The binder covered a mostly helical surface of a bacterial cyclic nucleotide-binding domain-containing protein. Nonpolar patches lay among charged and polar side chains there, bordered by strands and loops.

Target sequence: MFTLAGADASQYDFNHMLPGPYDLIPSSALRPLSGAVGDVVFHQGGSTHGLYVVQTGRVHLERVGPDGERFIIHRAQAGTSFAEASVFSEVYHCDAVCVEAGALIRIDKAAVLAAFADPAFARAYGRQAAQQIQAQRQMLEIVGIRLAEDRVMAGLVAGLLEGSVVEFAARLQLSHEATYRALRKLVQDGRVKNPARGIYHLRP

Starting binder sequence: MNEFLSEEEFEEAMEEQLEQLEYIKERFQRSMAGNGGDDDKERRAVFNFRFQHLLQRLEQAFQAFQRIRRSR

Predicted complex (target, then binder):
């Protein structure tokens, strides 16, 4: 577990880059944290204190449904931020849970709000927000497709198969079996090529 | 987004995102009208939550830009 708690944090220069726009926040406003598996970073309904960057490890944003089941809303991995909405909200709208032990940085909401006095920060924040909204909107459209074959096709068109089919299936909210079945169907129908194991290309 | 966003360019870009979100919601609602089922219940819940989350993010982008206007 990485932590700065054993040293004066004001003396350390963080050698890792925060994702923009948060690389413009003074280091004095950054609060390092460590988390073990199962630690809750914040609770749904809790008062907001800021947003978080994942340095190492993994955090899931989760919500409890009416029947008590938990939905994973978002998976935040190293190098990404989460809970940006907290800056303008009074309560968190989901739980954040460490699912892989690691290190986080909390950026206090007051520091983010103060940074808006710099137009360069405000423009970078707006640019990042627009890019994230665009990407999340595309995912919203894809996961809204009911039929597995169509959803898999849309995912291929969007370039979401970047590593393993297992990870691809998770991104589409499909089982491994449904995803492979859809891929086989698409290959059989001549819409997709399968030149090697785990490699699928759209046919013209 | 380009590097030199004016206030008007930023607002137009954000309004386009809202229109696209509304279109996606209408398409989703039409797709759900033809079938029922238990897996549609979970998919609907996830869709609705993510849609509301994106609306909040869009509103917050507008709020961030409004702070630029007031602070000059």

The binder laid two helices across this surface. Each candidate was compared with the reference, the best design up to that point. Every structure and every gain, loss or neutral effect described here was estimated by computation, not measured.

## Candidate 1: N2Y and L21Q

Predicted binding was weaker with N2Y and L21Q. The binder's Asn2, in a loop, had only grazed the target's Arg127, while Leu21 in the first helix had rested against the target's Arg137. A polar glutamine may have suited that arginine's carbon chain less well, but the candidate could not be placed reliably on the target.

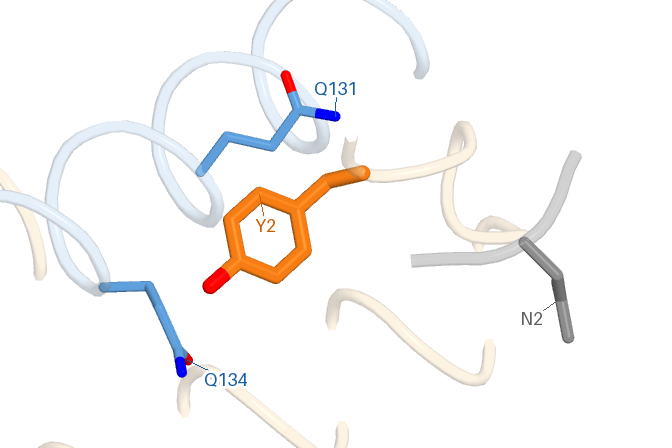
N2Y is overlaid on the earlier design's pose near the target's Gln131 and Gln134, with the old side chain gray, the new one orange and target residues blue. These views use one predicted model apiece and draw its polar contacts as dashes; the text goes by what most predictions agree on, which may be fewer bonds.

## Candidate 2: L21E and I68Y

L21E with I68Y was disfavored by the calculation. Glutamate put a charge where leucine had met the target's Arg137, and tyrosine added bulk late in the second helix, where isoleucine had touched the target's Ala122. Either could have disturbed the packing, though no dependable pose emerged to show it.

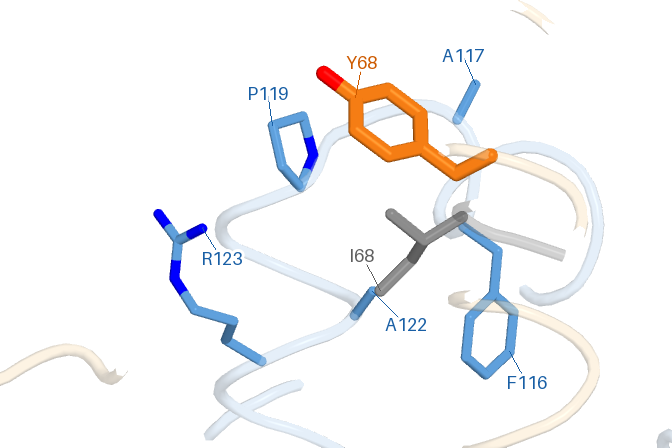
I68Y is shown near the target's Phe116, Ala122 and Arg123.

## Candidate 3: Q17L, N35I and F51Y

Q17L, N35I and F51Y left computed binding about unchanged, and the reference stayed. In the first helix, Leu17 kept glutamine's contact with the target's Ile133 but could not hydrogen-bond to its Arg137. The binder's Ile35 and Tyr51 still met the target's Arg146 and Leu140, respectively. Elsewhere, the binder's Arg43 lost both a hydrogen bond to the target's Gly144 backbone and an unfavorable approach to Arg146, so costs and benefits may have canceled.

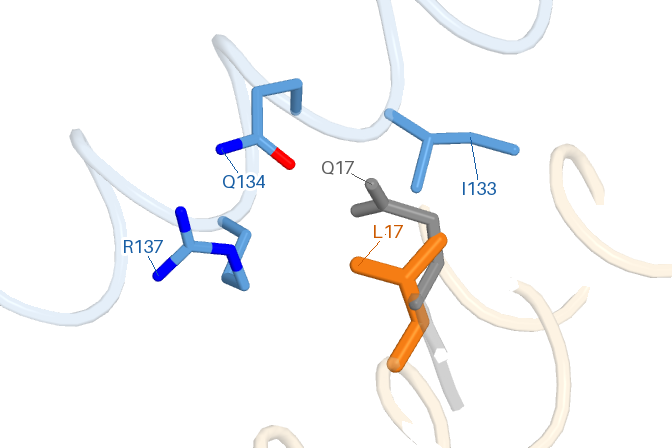
Q17L is shown with the target's Ile133, Gln134 and Arg137.

## Candidate 4: F28L and I68V

Computed binding went down with F28L and I68V. The binder's Phe28 had covered the target's Gly144, and Ile68 had met its Ala122. Both replacements were smaller and may have fallen short of these small residues, although the binding arrangement was uncertain.

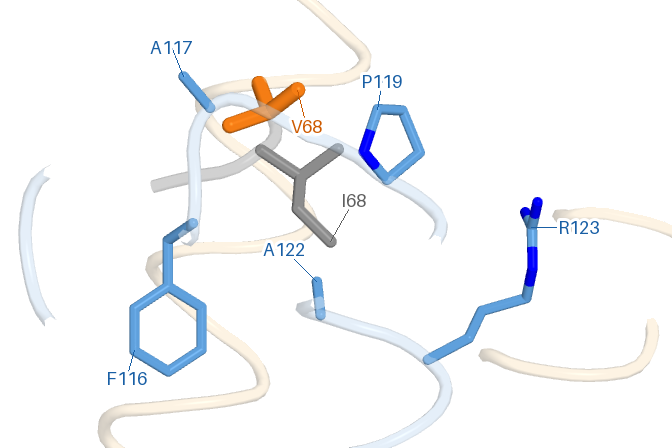
I68V is shown near the target's Phe116, Ala122 and Arg123.

## Candidate 5: Q17Y, N35W and F51M

Together, Q17Y, N35W and F51M were predicted to impair binding. Large rings replaced side chains that had met the target's Ile133, Arg137 and Arg146, while a flexible methionine replaced the ring against its Leu140. These same binder positions had tolerated other mutations in candidate 3, suggesting that shape mattered, but there was no trustworthy pose to check.

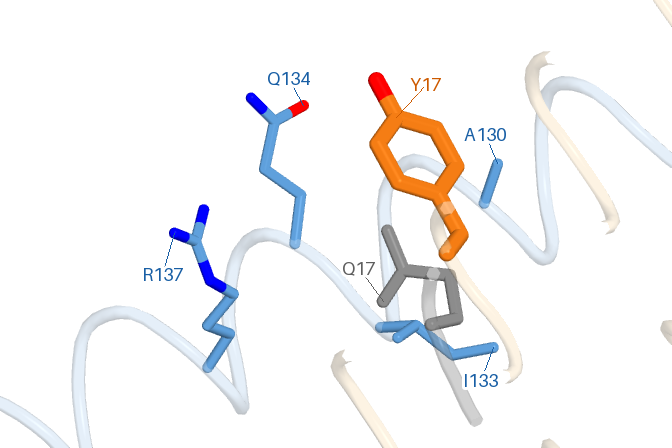
Q17Y is shown with the target's Ala130, Ile133, Gln134 and Arg137.

## Candidate 6: Q20M and L54F

Q20M and L54F gave a predicted loss. Methionine could not reproduce the hydrogen bond from the binder's Gln20 to the target's Arg137. In the second helix, Leu54 had nestled among the target's Gln136, Arg137 and Leu140, where a rigid ring may have fit poorly. The new contacts could not be established.

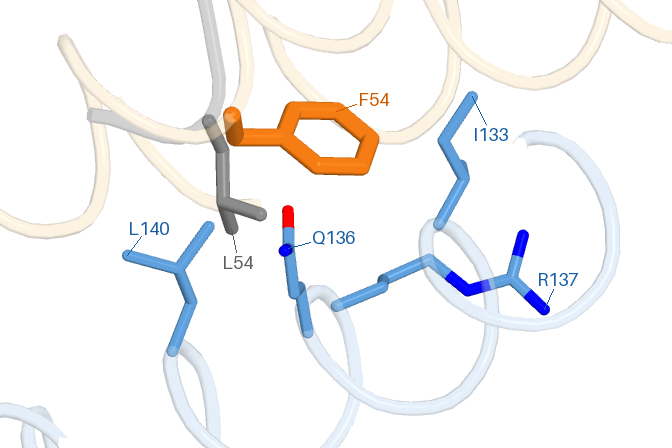
L54F is shown among the target's Ile133, Gln136, Arg137 and Leu140.

## Candidate 7: L21F and D40A

The calculation disfavored L21F with D40A, and gave no reliable placement. Phenylalanine enlarged the binder side chain beside the target's Arg137, while alanine removed a negative charge that had been marginally in reach of its Arg146. Every replacement of Leu21 so far had accompanied a predicted loss, but always alongside another mutation.

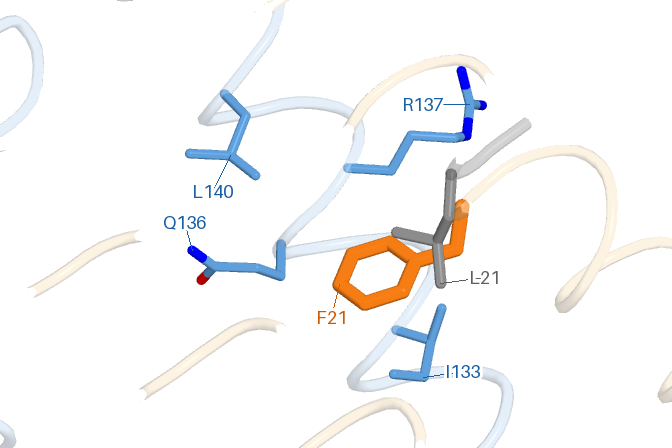
L21F is shown near the target's Ile133, Gln136, Arg137 and Leu140.

## Candidate 8: Q17N and L54V

With Q17N and L54V, predicted binding was weaker. Each shortened a binder side chain that had touched the target's helix around Arg137, and each introduced a residue less inclined to form helices. Lost reach or helix stability could have been responsible, though the pose remained unresolved.

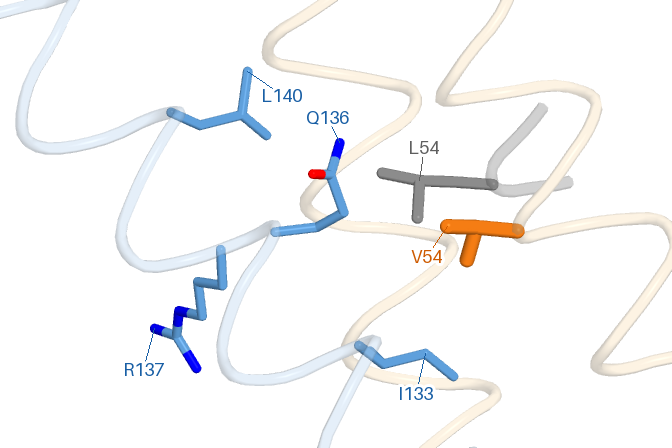
L54V is shown among the target's Ile133, Gln136, Arg137 and Leu140.

## Candidate 9: R50F and A64F

Computed binding went up with R50F and A64F, both in the second helix, and this became the reference. The binder's Arg50 had hydrogen-bonded to the target's Ile73 backbone, whereas Phe50 settled against its Phe71, Ile73, Met139, Val143 and Gln173. Ala64 had touched the target's Phe116, and Phe64 also reached its Phe88, Tyr125 and Gly126.

The binder's Val46 gained contact with the target's Val143, while Leu21 and Glu42 lost theirs with the target's Arg137 and Phe71. Covering these largely hydrophobic patches probably outweighed what was lost, although the rings were not tested separately.

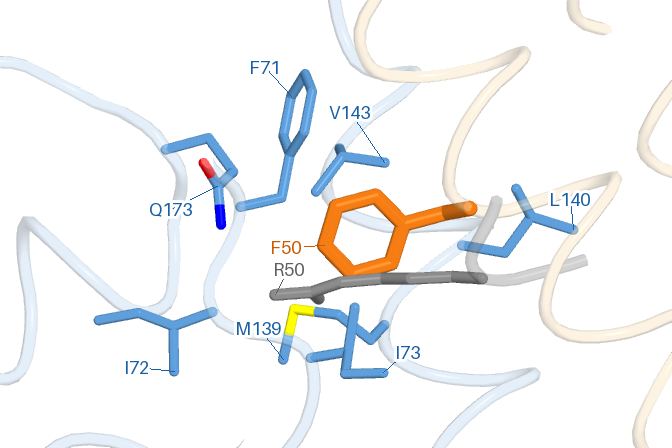
R50F is shown among the target's Phe71, Ile73, Met139, Val143 and Gln173.

## Candidate 10: F28Y and Q56E

F28Y and Q56E brought a large predicted loss. Tyrosine added a hydroxyl to the binder's ring over the target's Gly144, and glutamate added a charge where Gln56 had only brushed the target's Arg63 and His93. Burying either group without a partner could be costly, but no credible pose was found, and the old contacts did not explain so large a drop.

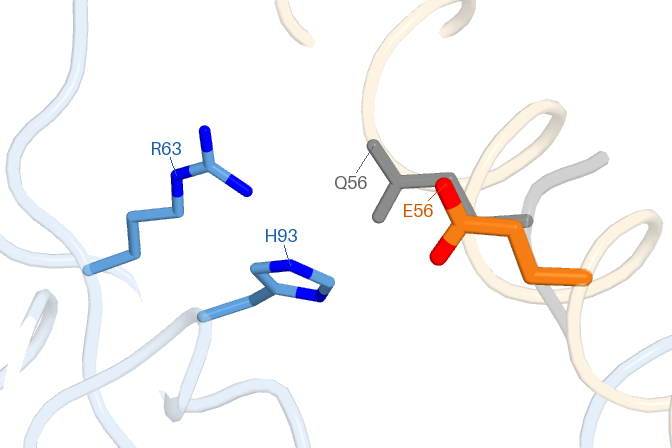
Q56E is shown beside the target's Arg63 and His93.

## Candidate 11: A13F and R44E

Predicted binding was much stronger with A13F and R44E, making this the new reference. The binder's Ala13 had made no lasting contact, but Phe13 reached from the first helix to the target's Ala130 and Ile133. Position 44 in the second helix had no persistent target contact before or after. The added nonpolar packing was the likelier explanation, though the charge reversal could have helped indirectly.

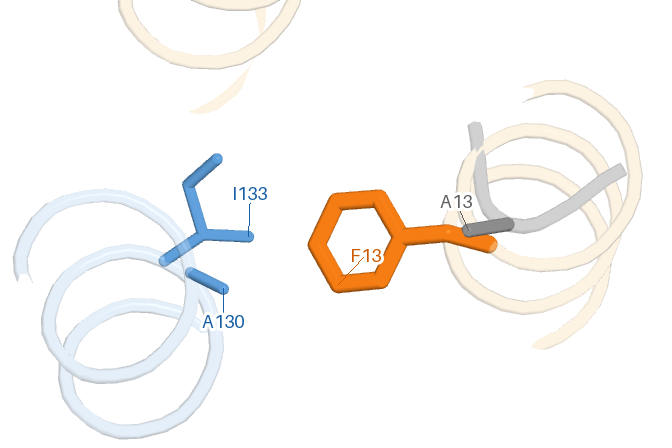
A13F is shown with the target's Ala130 and Ile133.

## Candidate 12: F47I and A61M

F47I and A61M were about neutral in the calculation and were not kept. The binder's Ile47 still touched the target's Gly144 but no longer its Leu140, and Val46 lost the target's Val143. Meanwhile Met61 lay against the target's Ala130 and Ile133, where alanine had scarcely reached Ile133. Packing gained at one site may have offset packing lost at the other.

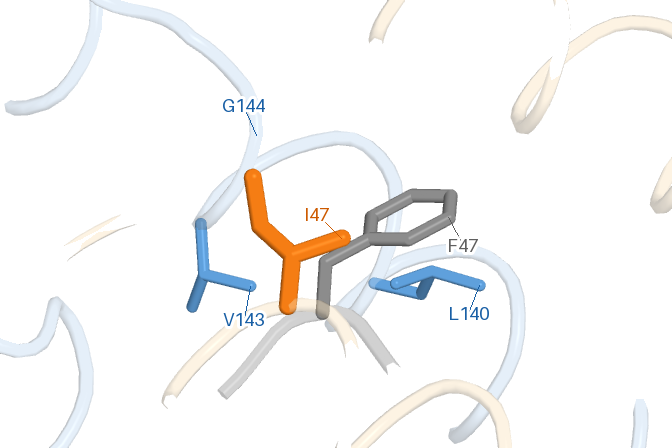
F47I is shown near the target's Leu140, Val143 and Gly144.

## Candidate 13: I24N and A45E

Computed binding barely moved with I24N and A45E, so the reference stood. The binder's Ile24 had leaned on the target's Arg137, Leu140 and Glu141. Asn24 kept Leu140 and hydrogen-bonded to Glu141, perhaps compensating for the reduced packing. Glu45 brought a negative charge near the target's Asp67, where alanine had made no stable contact, without an evident net penalty.

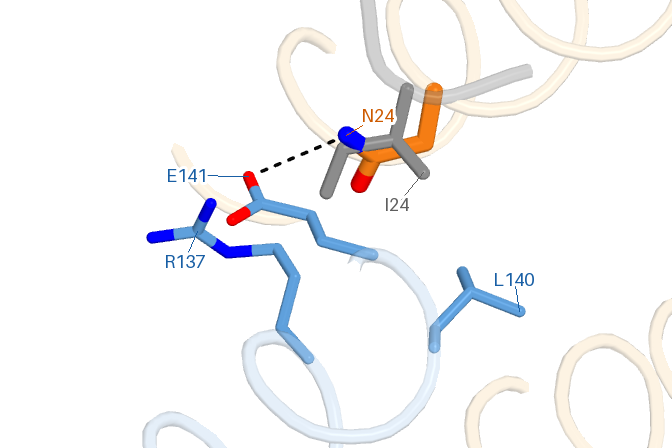
I24N is shown with the target's Arg137, Leu140 and Glu141.

## Candidate 14: F4W and F47V

F4W with F47V was predicted to impair binding severely. The binder's Phe4, in a loop, had lain against the target's Arg123 and Gly126, and Phe47 against its Leu140 and Gly144. Tryptophan may have been too bulky, or valine too small even though isoleucine had been tolerated. Without a convincing pose, the cause stayed open.

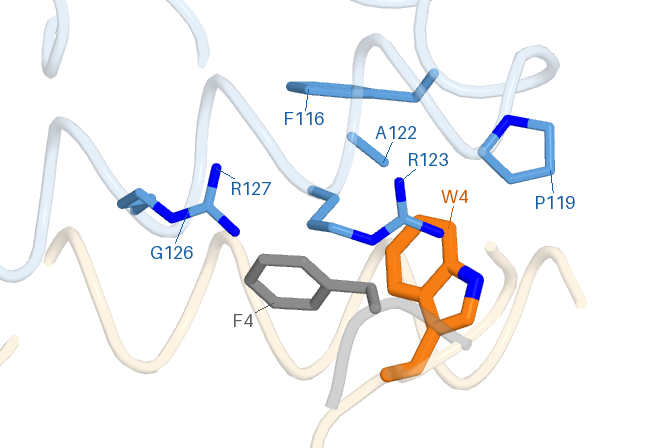
F4W is shown near the target's Ala122, Arg123, Gly126 and Arg127.

## Candidate 15: E42R, R43Q and S71L

E42R, R43Q and S71L, all in the second helix, produced a predicted gain and were kept. Neither Glu42 nor Ser71 had held a steady contact, but Arg42 formed a salt bridge with the target's Glu69, and Leu71 met its Phe116. The binder's Arg43 had hydrogen-bonded to the target's Gly144 backbone while pressing against the similarly charged Arg146. Neutral Gln43 instead bonded to the target's backbone at Val143 and Ile145.

The binder's Val46 lost contact with Val143. Better charge matching and extra packing plausibly contributed, but no mutation could be credited alone.

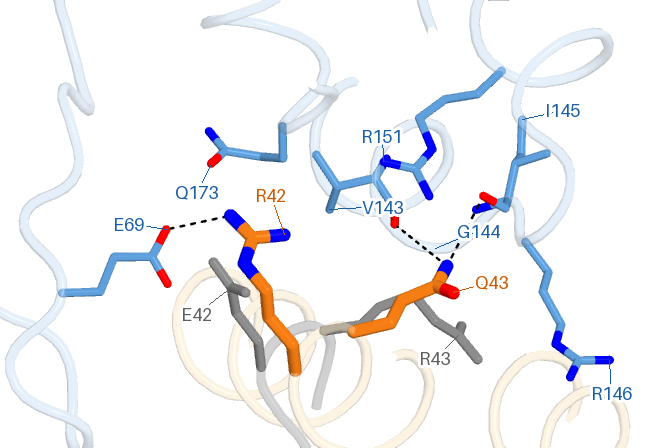
R43Q and E42R are shown with the target's Glu69, Val143, Gly144, Ile145 and Arg146.

## The resulting design

Candidate 15 was the best overall, carrying A13F, E42R, R43Q, R44E, R50F, A64F and S71L. Its interface was confidently modeled, and its predicted binding was far stronger than that of the start.

Final binder sequence: MNEFLSEEEFEEFMEEQLEQLEYIKERFQRSMAGNGGDDDKRQEAVFNFFFQHLLQRLEQAFQFFQRIRRLR

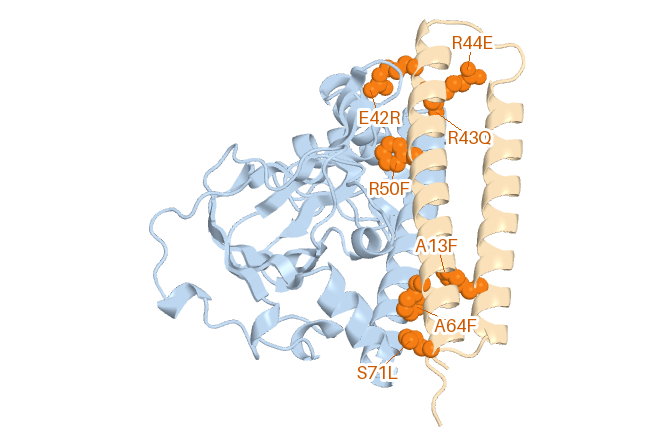
The final complex is shown with the target pale blue, the binder pale orange and the side chains that differ from the start as orange spheres.

## What the predictions favored

The predictions favored large hydrophobic side chains on the target's nonpolar patches: binder Phe13 at Ala130 and Ile133, Phe50 at Met139 and Val143, and Phe64 and Leu71 at Phe116. Around the target's Arg137, Leu140 and Gly144, the binder retained Phe28, Phe47 and Leu54. Its polar contacts included Arg42 with the target's Glu69, Asp40 with Arg146, and neutral Gln43 with the nearby backbone.

The calculations argued against combinations that replaced binder Leu21 or Phe28, or made Leu54 or Ile68 larger or smaller, and they hinted at avoiding positive charge beside the target's Arg146. Because mutations always came in groups, these preferences remained inferences. Added bulk was favored where it reached further nonpolar surface, and was often disfavored where a sizable side chain already packed.